Engineering a nanobody against a KaiB family protein

The target was a circadian clock KaiB family protein from Alphaproteobacteria.

Target sequence: MDLVETPSSGAVLRLRLYVARSTPNSVRAEHNLSLILDGLDLGTTPPELEIIDVFSQPRRAITDGIIVTPTLICQAADKRLFLMGDLTDHAQVRRVLMDLMTA

Starting nanobody, numbered sequentially along the chain: QVQLVESGGGLVQAGGSLRLSCAASGFTKPINLMAWYRQAPGKEREWVAAIYPRISLKKYADSVKGRFTISRDNAKNTVYLQMNSLKPEDTAVYYCYVLSDGEYWGQGTQVTVSA

Co-folded model of the target and the binder:
Amino acid sequence: MDLVETPSSGAVLRLRLYVARSTPNSVRAEHNLSLILDGLDLGTTPPELEIIDVFSQPRRAITDGIIVTPTLICQAADKRLFLMGDLTDHAQVRRVLMDLMTA
Amino acid sequence: QVQLVESGGGLVQAGGSLRLSCAASGFTKPINLMAWYRQAPGKEREWVAAIYPRISLKKYADSVKGRFTISRDNAKNTVYLQMNSLKPEDTAVYYCYVLSDGEYWGQGTQVTVSA
């Protein structure tokens, strides 16, 4: 039995949405993310959010391994995943985010 | 260089209203999140309300939903907290918070709600 600390106190949801200026897919992703987060139960801490334009900050996109835009990087504690596309399926994205925060 | 200046705190009777303001200046990087936190005596600091400027999203803690409204003046880079139907349990020091290239906190403003 291992009693090593679990990352329960570090369950802050950290989001990075990579976009390409105001392309239609990027605008849809920003809009969908707003609706997704509006319906998400935040618990005791609001998610952290950055929206990063790959043309303004190309080094960050390369460092984060971004291949296509829009892409949402979702991180909680030591878990990290990528959601590519415009985030149309709100319920699926919310389920993924909730699972990330509770695992 | 970065400054967060809170104002609008004070003493108010239960059922009353107050409006807090936080003027943010000196930021050279994008502001990703603006929020209000509060800390009552003997308790941990807790989140109250948040606004995400880029996606125009507002979120509230359950304890304040329907009573508090967060808003932002984009031209002035100022965030507001309209607090209605105040209760004694809302008594706390209220802190302005900004997430940009790092975390930034105001010095706090006292709100006291008398029974």
């Amino acid at each position: 039995m291992d009693l090593v600390e679990t990352p329960s106190s570090g369950a802050v949801l950290r989001l990075r949405l990579y976009v390409a200026r105001s392309t239609p897919n990027s605008v849809r992703a920003e809009h969908n993310l707003s609706l997704i987060l509006d319906g998400l139960d935040l618990g005791t801490t609001p998610p952290e959010l950055e929206i990063i334009d790959v043309f303004s900050q190309p080094r960050r996109a390369i460092t984060d391994g971004i291949i296509v835009t829009p892409t949402l990087i979702c991180q909680a504690a030591d878990k990290r995943l990528f959601l590519m596309g415009d985030l149309t399926d709100h319920a699926q994205v919310r389920r993924v985010l909730m699972d990330l925060m509770t695992a | 260089q970065v400054q967060l200046v809170e104002s609008g705190g004070g003493l108010v009777q239960a059922g009353g209203s107050l409006r807090l303001s936080c003027a943010a200046s000196g930021f050279t990087k994008p502001i990703n999140l603006m929020a209000w936190y509060r800390q009552a005596p003997g308790k941990e600091r807790e989140w109250v309300a948040a606004i995400y400027p880029r996606i125009s999203l507002k979120k509230y803690a359950d304890s304040v939903k329907g009573r508090f409204t967060i808003s932002r003046d984009n031209a002035k880079n100022t965030v507001y907290l309209q607090m209605n139907s105040l209760k004694p349990e809302d008594t706390a020091v209220y802190y302005c918070y900004v997430l940009s290239d790092g975390e930034y906190w105001g010095q706090g403003t006292q709100v006291t709600v008398s029974a």

Every structure and binding effect described here was a computational prediction rather than a measurement.

1. The first mutant changed Tyr52 to Asn and Ile55 to Asn in CDR2, and Leu99 to Phe in CDR3. Tyr52 had touched target Pro47 and Leu49, Ile55 target Ser34 and Leu49, and Leu99 target Glu48. With these edits in place, the nanobody was predicted to bind far worse than the starting design, which remained the incumbent, or best so far. No reliable complex emerged, so contacts could not explain the loss.

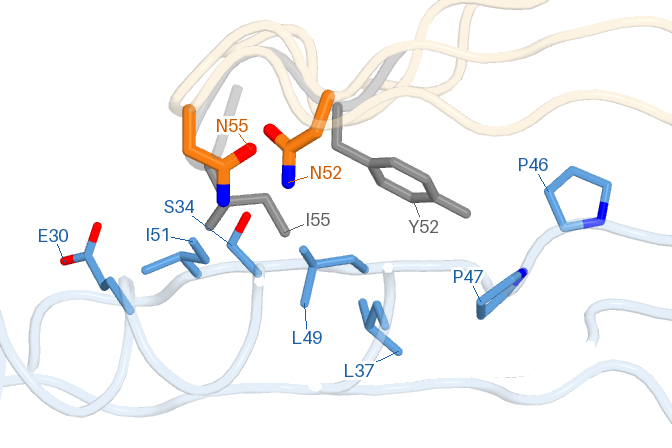
Ile55 to Asn and Tyr52 to Asn, overlaid on the earlier pose, with old side chains gray, new ones orange and target residues, including Ser34, Pro47 and Leu49, blue. The close-ups each come from a single predicted structure, whose polar contacts are dashed; the text follows the consensus of the predictions, so the two can differ.

2. Arg54 to Leu replaced a CDR2 residue that formed a salt bridge with target Glu30 and lay against target Ile51. In this mutant, the modelled interaction was weakened, and arginine stayed. Leucine still reached Ile51 but had no charge to pair with Glu30, which probably accounted for the loss.

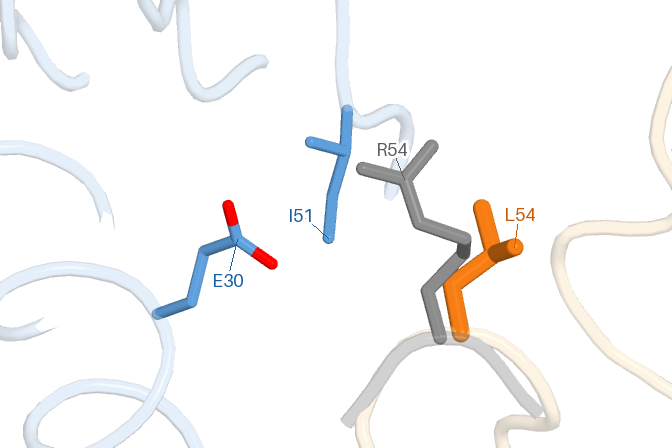
Arg54 to Leu, beside target Glu30 and Ile51.

3. Ile55 to Tyr enlarged a residue that rested on target Ser34 and Leu49 and hydrogen-bonded to that serine through its own backbone. Against the incumbent, predicted binding was weaker, and the edit was dropped. Tyrosine touched both residues but lost the hydrogen bond, and binder Tyr52 traded its packing on target Pro47 for Pro46. The ring may have been too bulky for the loop to sit closely.

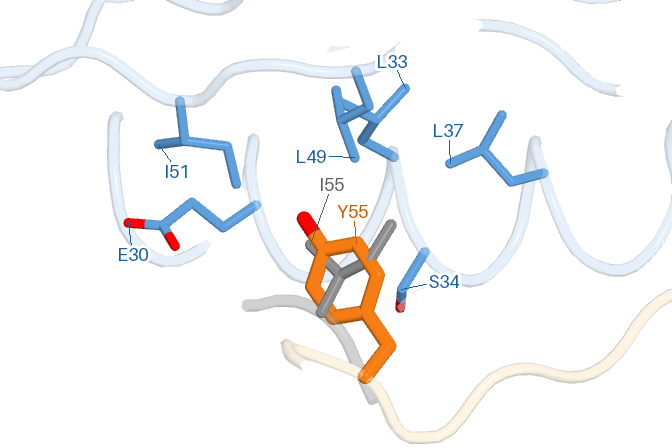
Ile55 to Tyr, near target Glu30, Ser34 and Leu49.

4. Leu33 to Met altered a CDR1 residue that only grazed target Pro47. The edit was predicted to strengthen binding, and this mutant became the incumbent. Methionine settled against target Pro46, which binder Ala50 largely relinquished. Binder Asn32 gained a hydrogen bond to the backbone of target Ile51, while binder Trp47 and Arg54 gained packing against target Thr45 and Glu30, respectively. The longer, unbranched side chain probably fitted this target loop better and let its neighbours close in.

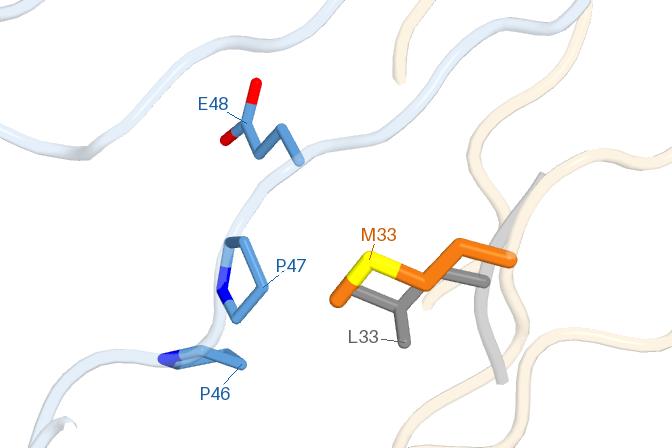
Leu33 to Met, beside target Pro46, Pro47 and Glu48.

5. Ala50 to Val, Tyr52 to Arg and Ile55 to His were combined in CDR2. Ala50 had skimmed target Pro46, Tyr52 had held target Pro47 and Leu49, and Ile55 had met target Glu30, Ser34 and Leu49. With these edits, the nanobody was expected to bind far worse, and none was kept. It could not be placed on the target with confidence, leaving the cause unresolved.

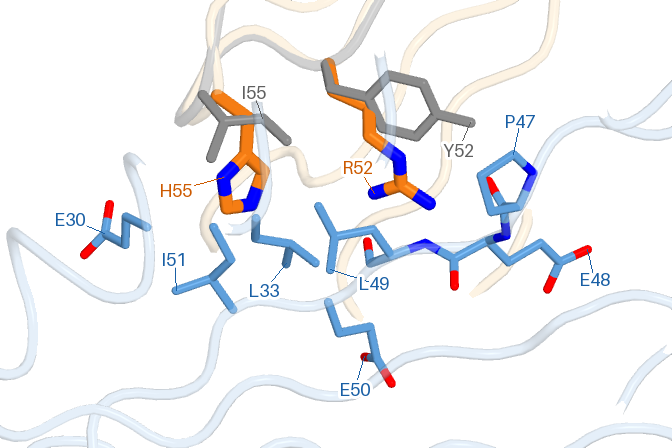
Tyr52 to Arg and Ile55 to His, overlaid on the earlier pose near target Glu30, Pro47 and Leu49.

6. Leu57 to Tyr changed a CDR2 residue lying against Leu37 and Asp38 of a target helix. In this mutant, the computed interaction was greatly weakened, so leucine remained. Tyrosine kept both contacts and added a hydrogen bond to the Leu37 backbone, but the contacts that binder Asn32, Trp47 and Arg54 had gained in mutant 4 disappeared. Accommodating the ring apparently cost more elsewhere than the new bond repaid.

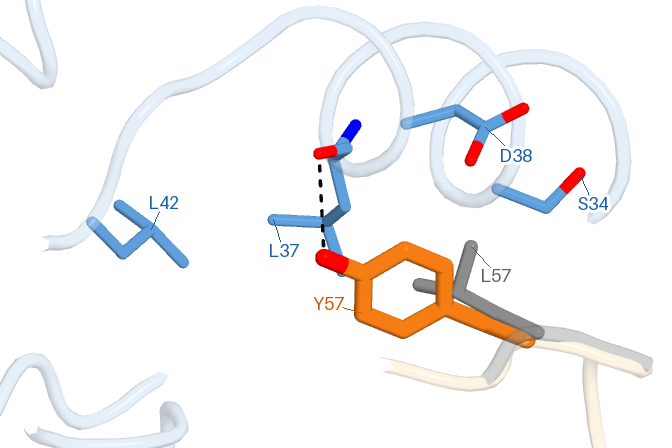
Leu57 to Tyr, near target Ser34, Leu37 and Asp38.

7. Arg54 to Glu accompanied two CDR3 edits, Tyr97 to Gln and Glu103 to Ser. Arg54 had paired with target Glu30, Tyr97 had brushed target Glu48, and Glu103 had held a like charge near that same Glu48. Relative to the incumbent, modelled binding was weaker, and the set was discarded. Glu54 formed a salt bridge with target Arg21, neither new CDR3 residue made lasting contact, and binder Asn32 lost its hydrogen bond. The new charge pair seemingly fell short of replacing what was lost.

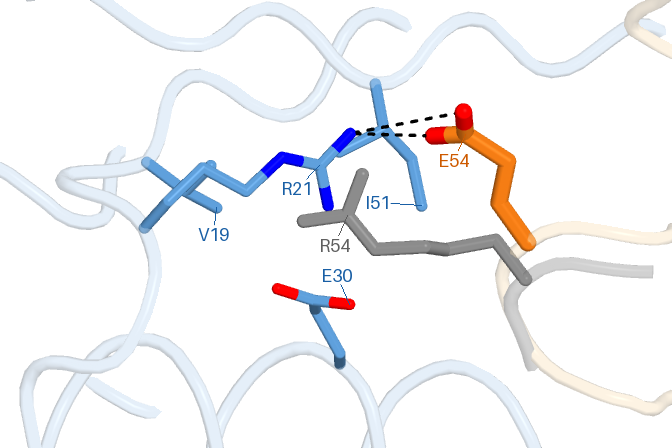
Arg54 to Glu, among target Arg21, Glu30 and Ile51.

8. Met33 to Glu put a charge where methionine had rested on target Pro46. The edit was predicted to weaken binding sharply, and methionine was retained. Glutamate only skimmed target Pro46, Pro47 and Glu48, and binder Trp47 and Arg54 lost some packing. A carboxylate was probably ill suited to nonpolar proline rings with another acid beside them.

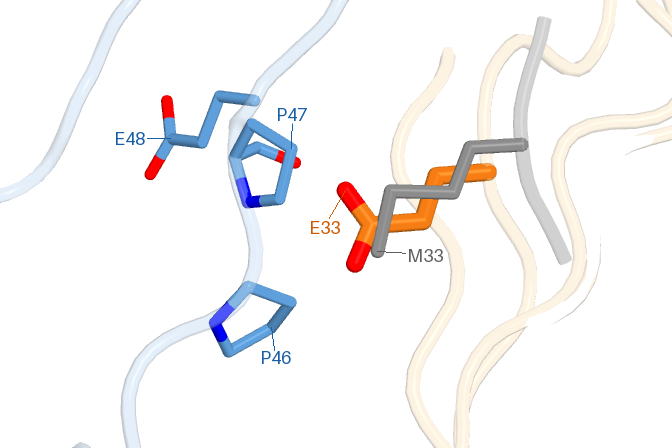
Met33 to Glu, beside target Pro46, Pro47 and Glu48.

9. Lys29 to Glu and Asn32 to Asp in CDR1 came with Glu103 to Lys. Lys29 had lacked a stable partner, Asn32 had touched target Leu49, Glu50 and Ile51, and Glu103 had faced target Glu48. With these edits, the nanobody was predicted to bind better, and all three entered the incumbent. Lys103 formed a salt bridge with Glu48, although it lay near the positive target Arg14. Asp32 kept the bond to the Ile51 backbone despite the nearby acid Glu50, and Glu29 grazed target Gln57. Turning repulsion into attraction at Glu48 was a plausible explanation, though no mutant isolated it.

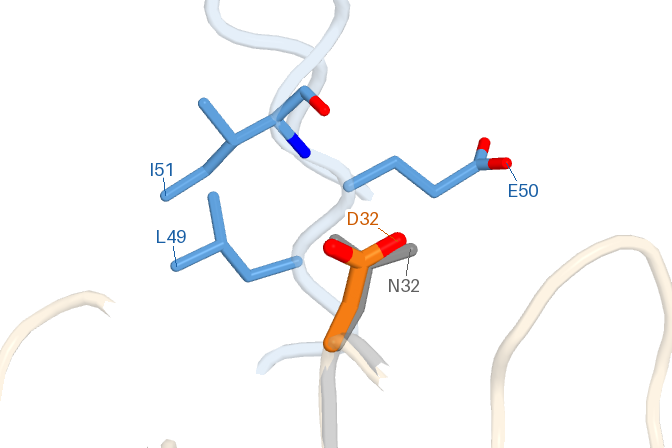
Asn32 to Asp, alongside target Leu49, Glu50 and Ile51.

10. Glu29 to Leu, Leu57 to Asn and Lys103 to Trp replaced, respectively, a faint contact with target Gln57, packing against target Leu37 and Asp38, and the salt bridge to target Glu48. In this mutant, the predicted interaction was much weakened, and the incumbent stood. Leu29 leaned on Gln57 and Asn57 hydrogen-bonded to target Ser34 and Asp38, but Trp103 found no steady partner. The lost packing and charge pair may have outweighed these gains, and even a new salt bridge from binder Asp101 to target Arg60.

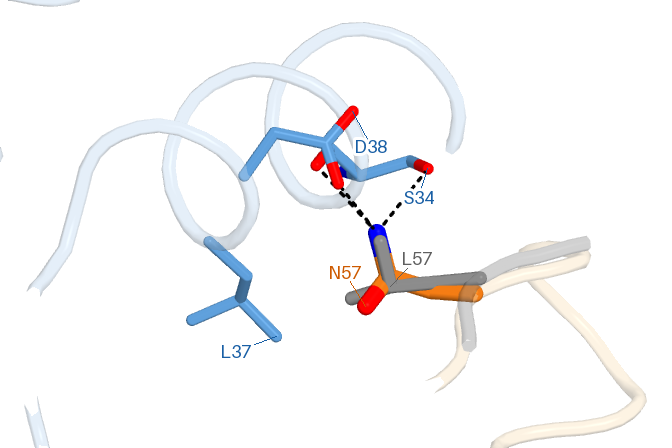
Leu57 to Asn, near target Ser34, Leu37 and Asp38.

11. Arg54 to Asn shortened and neutralized the side chain that met target Glu30 and Ile51. Compared with the incumbent, computed binding was weaker, and arginine was kept. Asparagine touched only Ile51, and binder Ile55 also lost contact with Glu30. Polar and nonpolar replacements had now both fallen short, suggesting that arginine's reach and charge mattered.

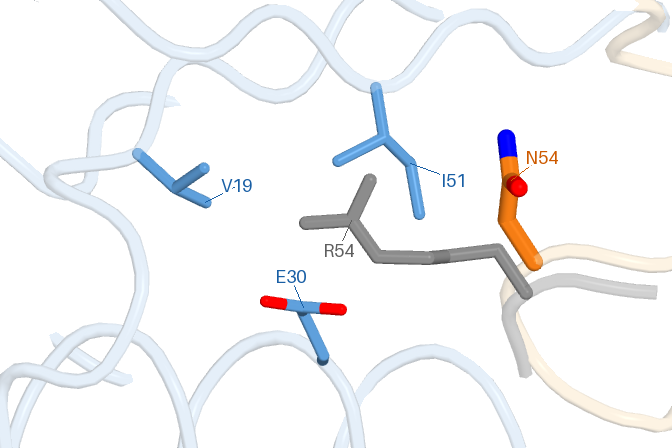
Arg54 to Asn, near target Val19, Glu30 and Ile51.

12. Tyr52 to Phe and Leu57 to Asn were joined by Ser100 to Tyr in CDR3. Tyr52 had hydrogen-bonded to the backbone of target Pro47, Leu57 had covered target Leu37 and Asp38, and Ser100 had scarcely reached target Glu50. The combination was predicted to weaken binding greatly and was set aside. Phe52 kept its packing but, lacking a hydroxyl, lost the bond. Asn57 again exchanged packing for hydrogen bonds, binder Lys59 lost its bond to target Asp38, and Tyr100 stayed peripheral. Either CDR2 edit could have contributed.

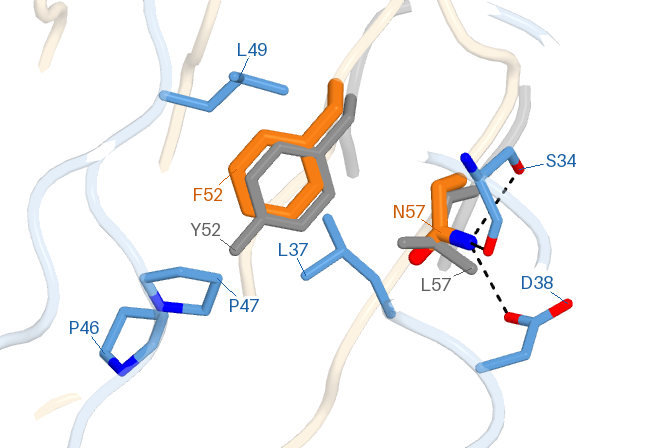
Leu57 to Asn and Tyr52 to Phe, near target Ser34, Asp38, Pro47 and Leu49.

13. Arg54 to Lys, Ile55 to Gly and Leu99 to Val reduced three side chains. Arg54 had engaged target Glu30 and Ile51, Ile55 target Glu30, Ser34 and Leu49, and Leu99 target Glu48 and Glu50. With these edits, the nanobody was expected to bind far worse, and none survived. It shifted on the target, with Lys54 and Gly55 disengaged, Val99 touching only Glu50, and binder Met33 off target Pro46. Glycine may have loosened the loop, so lysine could not be judged separately.

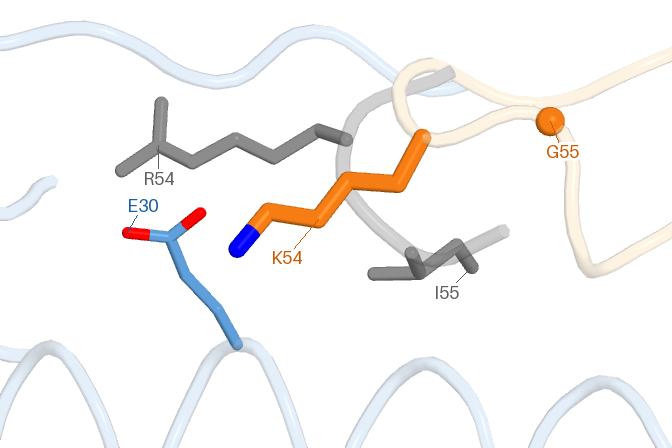
Ile55 to Gly and Arg54 to Lys near target Glu30, with the old binder overlaid on the new pose.

14. Tyr97 to Phe removed the hydroxyl from a residue that, in the incumbent, hydrogen-bonded to target Glu48. In this mutant, the modelled interaction with the target was roughly preserved, and the incumbent kept tyrosine. Phenylalanine only brushed Glu48. The bond seemed to add little, perhaps because binder Lys103 already paired with that acid.

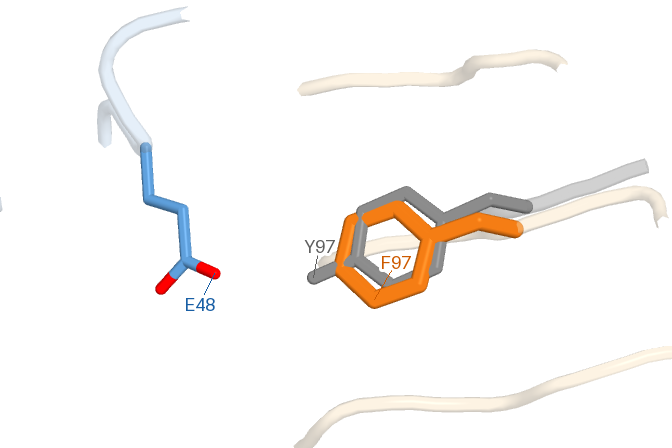
Tyr97 to Phe, beside target Glu48.

15. Met33 to Lys, Ile55 to Ser and Tyr97 to Asn spanned all three CDRs. Met33 had lain against target Pro46 and Glu48, Ile55 against target Glu30, Ser34 and Leu49, and Tyr97 had bonded to Glu48. Against the incumbent, predicted binding was far weaker, and the edits were abandoned. There was no dependable pose to inspect, so the loss of two nonpolar side chains was only a possible cause.

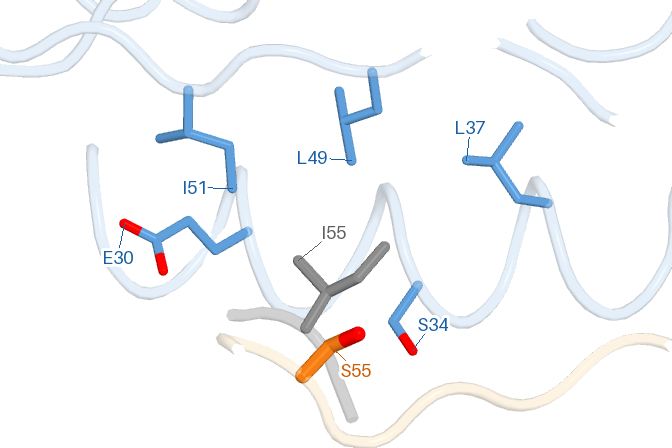
Ile55 to Ser, overlaid on the earlier pose near target Glu30, Ser34 and Leu49.

16. Ser56 to Asp added a charge at a CDR2 position that hardly met target Ser34. The edit was predicted to leave binding about unchanged and was not adopted. Aspartate made the same marginal contact, probably lying too far from the target for its charge to matter.

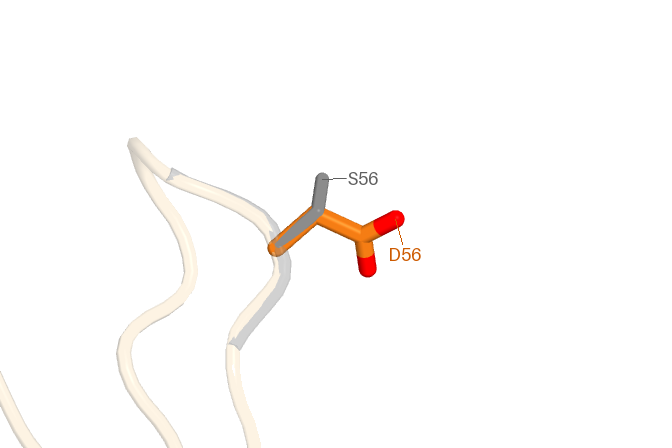
Ser56 to Asp, with no target residue near enough to be drawn.

17. Lys59 to Tyr replaced a CDR2 residue that hydrogen-bonded to the backbone of target Leu37, Asp38 and Leu40. With tyrosine in place, the nanobody was predicted to bind worse, so lysine stayed. Tyrosine kept only the Leu37 bond, while lying against target Leu37, Leu42 and Pro47. Lysine's ammonium group probably suited the carbonyls exposed at the helix end better than a single hydroxyl did.

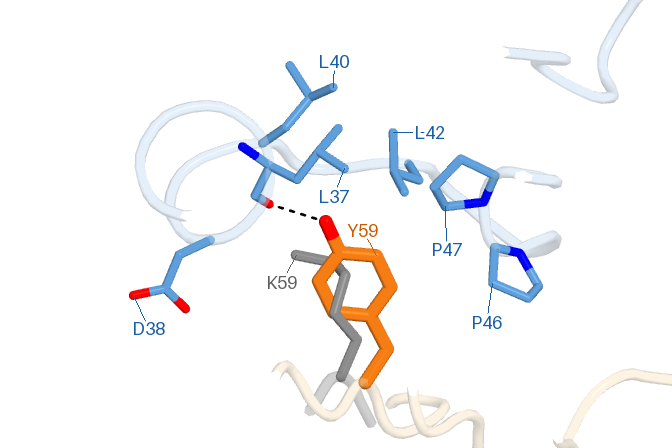
Lys59 to Tyr, among target Leu37, Asp38, Leu40, Leu42 and Pro47.

18. Thr28 to Pro and Asp32 to Leu in CDR1 were combined with Arg54 to Glu. Thr28 had made no lasting contact, Asp32 had touched target Glu50 and bonded to the target Ile51 backbone, and Arg54 had paired with target Glu30. In this mutant, the computed interaction was greatly weakened, and the incumbent held. Pro28 remained free, Leu32 kept only the Glu50 contact, and Glu54 again turned to target Arg21. Binder Met33 and Tyr97 also lost contacts with target Glu48, so several losses probably accumulated.

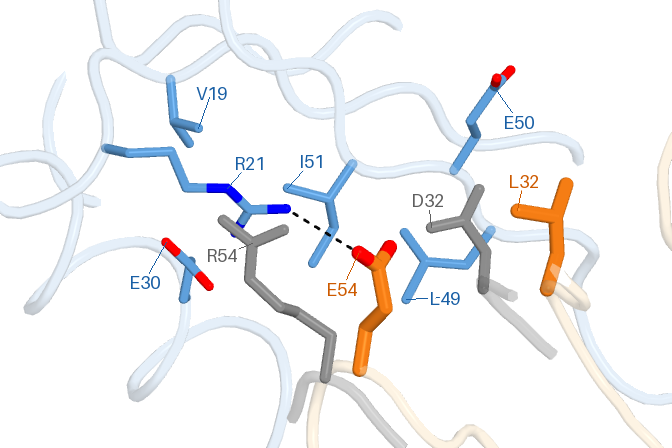
Arg54 to Glu and Asp32 to Leu, near target Arg21, Glu30, Glu50 and Ile51.

19. Arg54 to Gly, Ile55 to Pro and Tyr97 to Glu replaced the residues bonded to target Glu30, Ser34 and Glu48, respectively. Relative to the incumbent, predicted binding was far weaker, and the mutant was rejected. Gly54 had no stable contact, Pro55 touched Ser34 without the backbone hydrogen bond, and Glu97 set a negative charge beside Glu48. Lost bonds, a loop constrained by proline and charge repulsion may all have contributed.

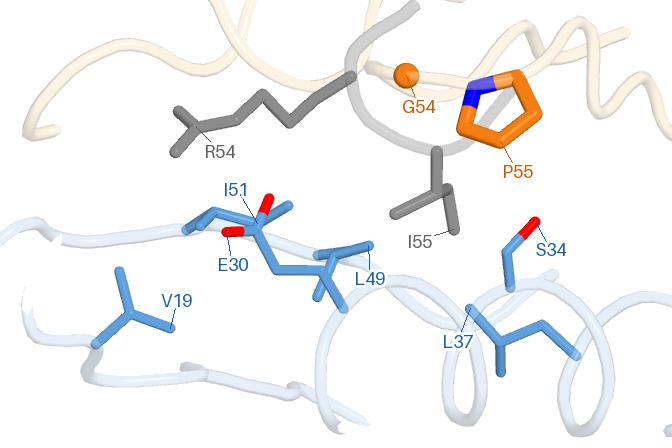
Ile55 to Pro and Arg54 to Gly, near target Glu30, Ser34, Leu49 and Ile51.

The best design overall was mutant 9, which carried Lys29 to Glu, Asn32 to Asp, Leu33 to Met and Glu103 to Lys. It was predicted to bind far better than the starting nanobody, and its interface was modelled with confidence.

Final sequence: QVQLVESGGGLVQAGGSLRLSCAASGFTEPIDMMAWYRQAPGKEREWVAAIYPRISLKKYADSVKGRFTISRDNAKNTVYLQMNSLKPEDTAVYYCYVLSDGKYWGQGTQVTVSA

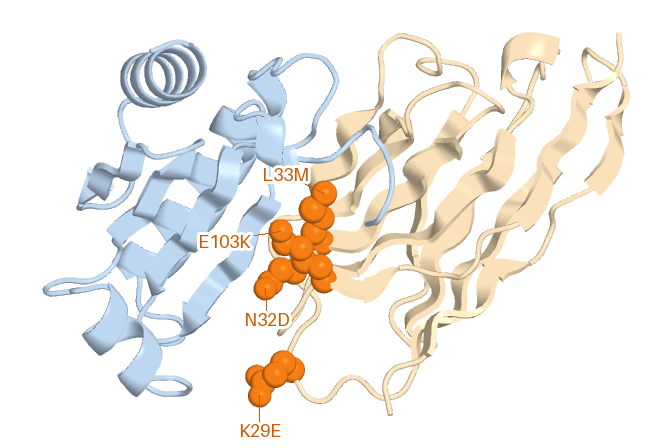
The whole final complex, with the target pale blue, the binder pale orange and side chains that differ from the start as orange spheres.

Against this target, the predictions favored keeping the CDR2 contacts intact. Arg54 supplied a long, positive side chain for target Glu30, and Lys59 a hydrogen-bond donor for the target backbone at the helix end. Ile55 and Leu57 supplied medium-sized aliphatic groups along that helix, where tyrosine fared worse at both positions. Binder Tyr52 offered a ring and a hydroxyl to target Pro47 and Leu49, although it was never edited alone.

Along the target stretch from Pro46 to Ile51, the predictions favored a flexible, nonpolar methionine at binder position 33. They also favored Glu29, Asp32 and Lys103 as a set, which placed a positive charge opposite target Glu48 and kept the hydrogen bond to the target Ile51 backbone. Binder position 56 tolerated aspartate, and position 97 phenylalanine. The changes to avoid in the binder were an acid at 33, loss of the positive side chain at 54 or 59, and a bulky ring at 55 or 57. Small or polar residues at those last two positions also looked unfavorable, though they were tried only alongside other edits.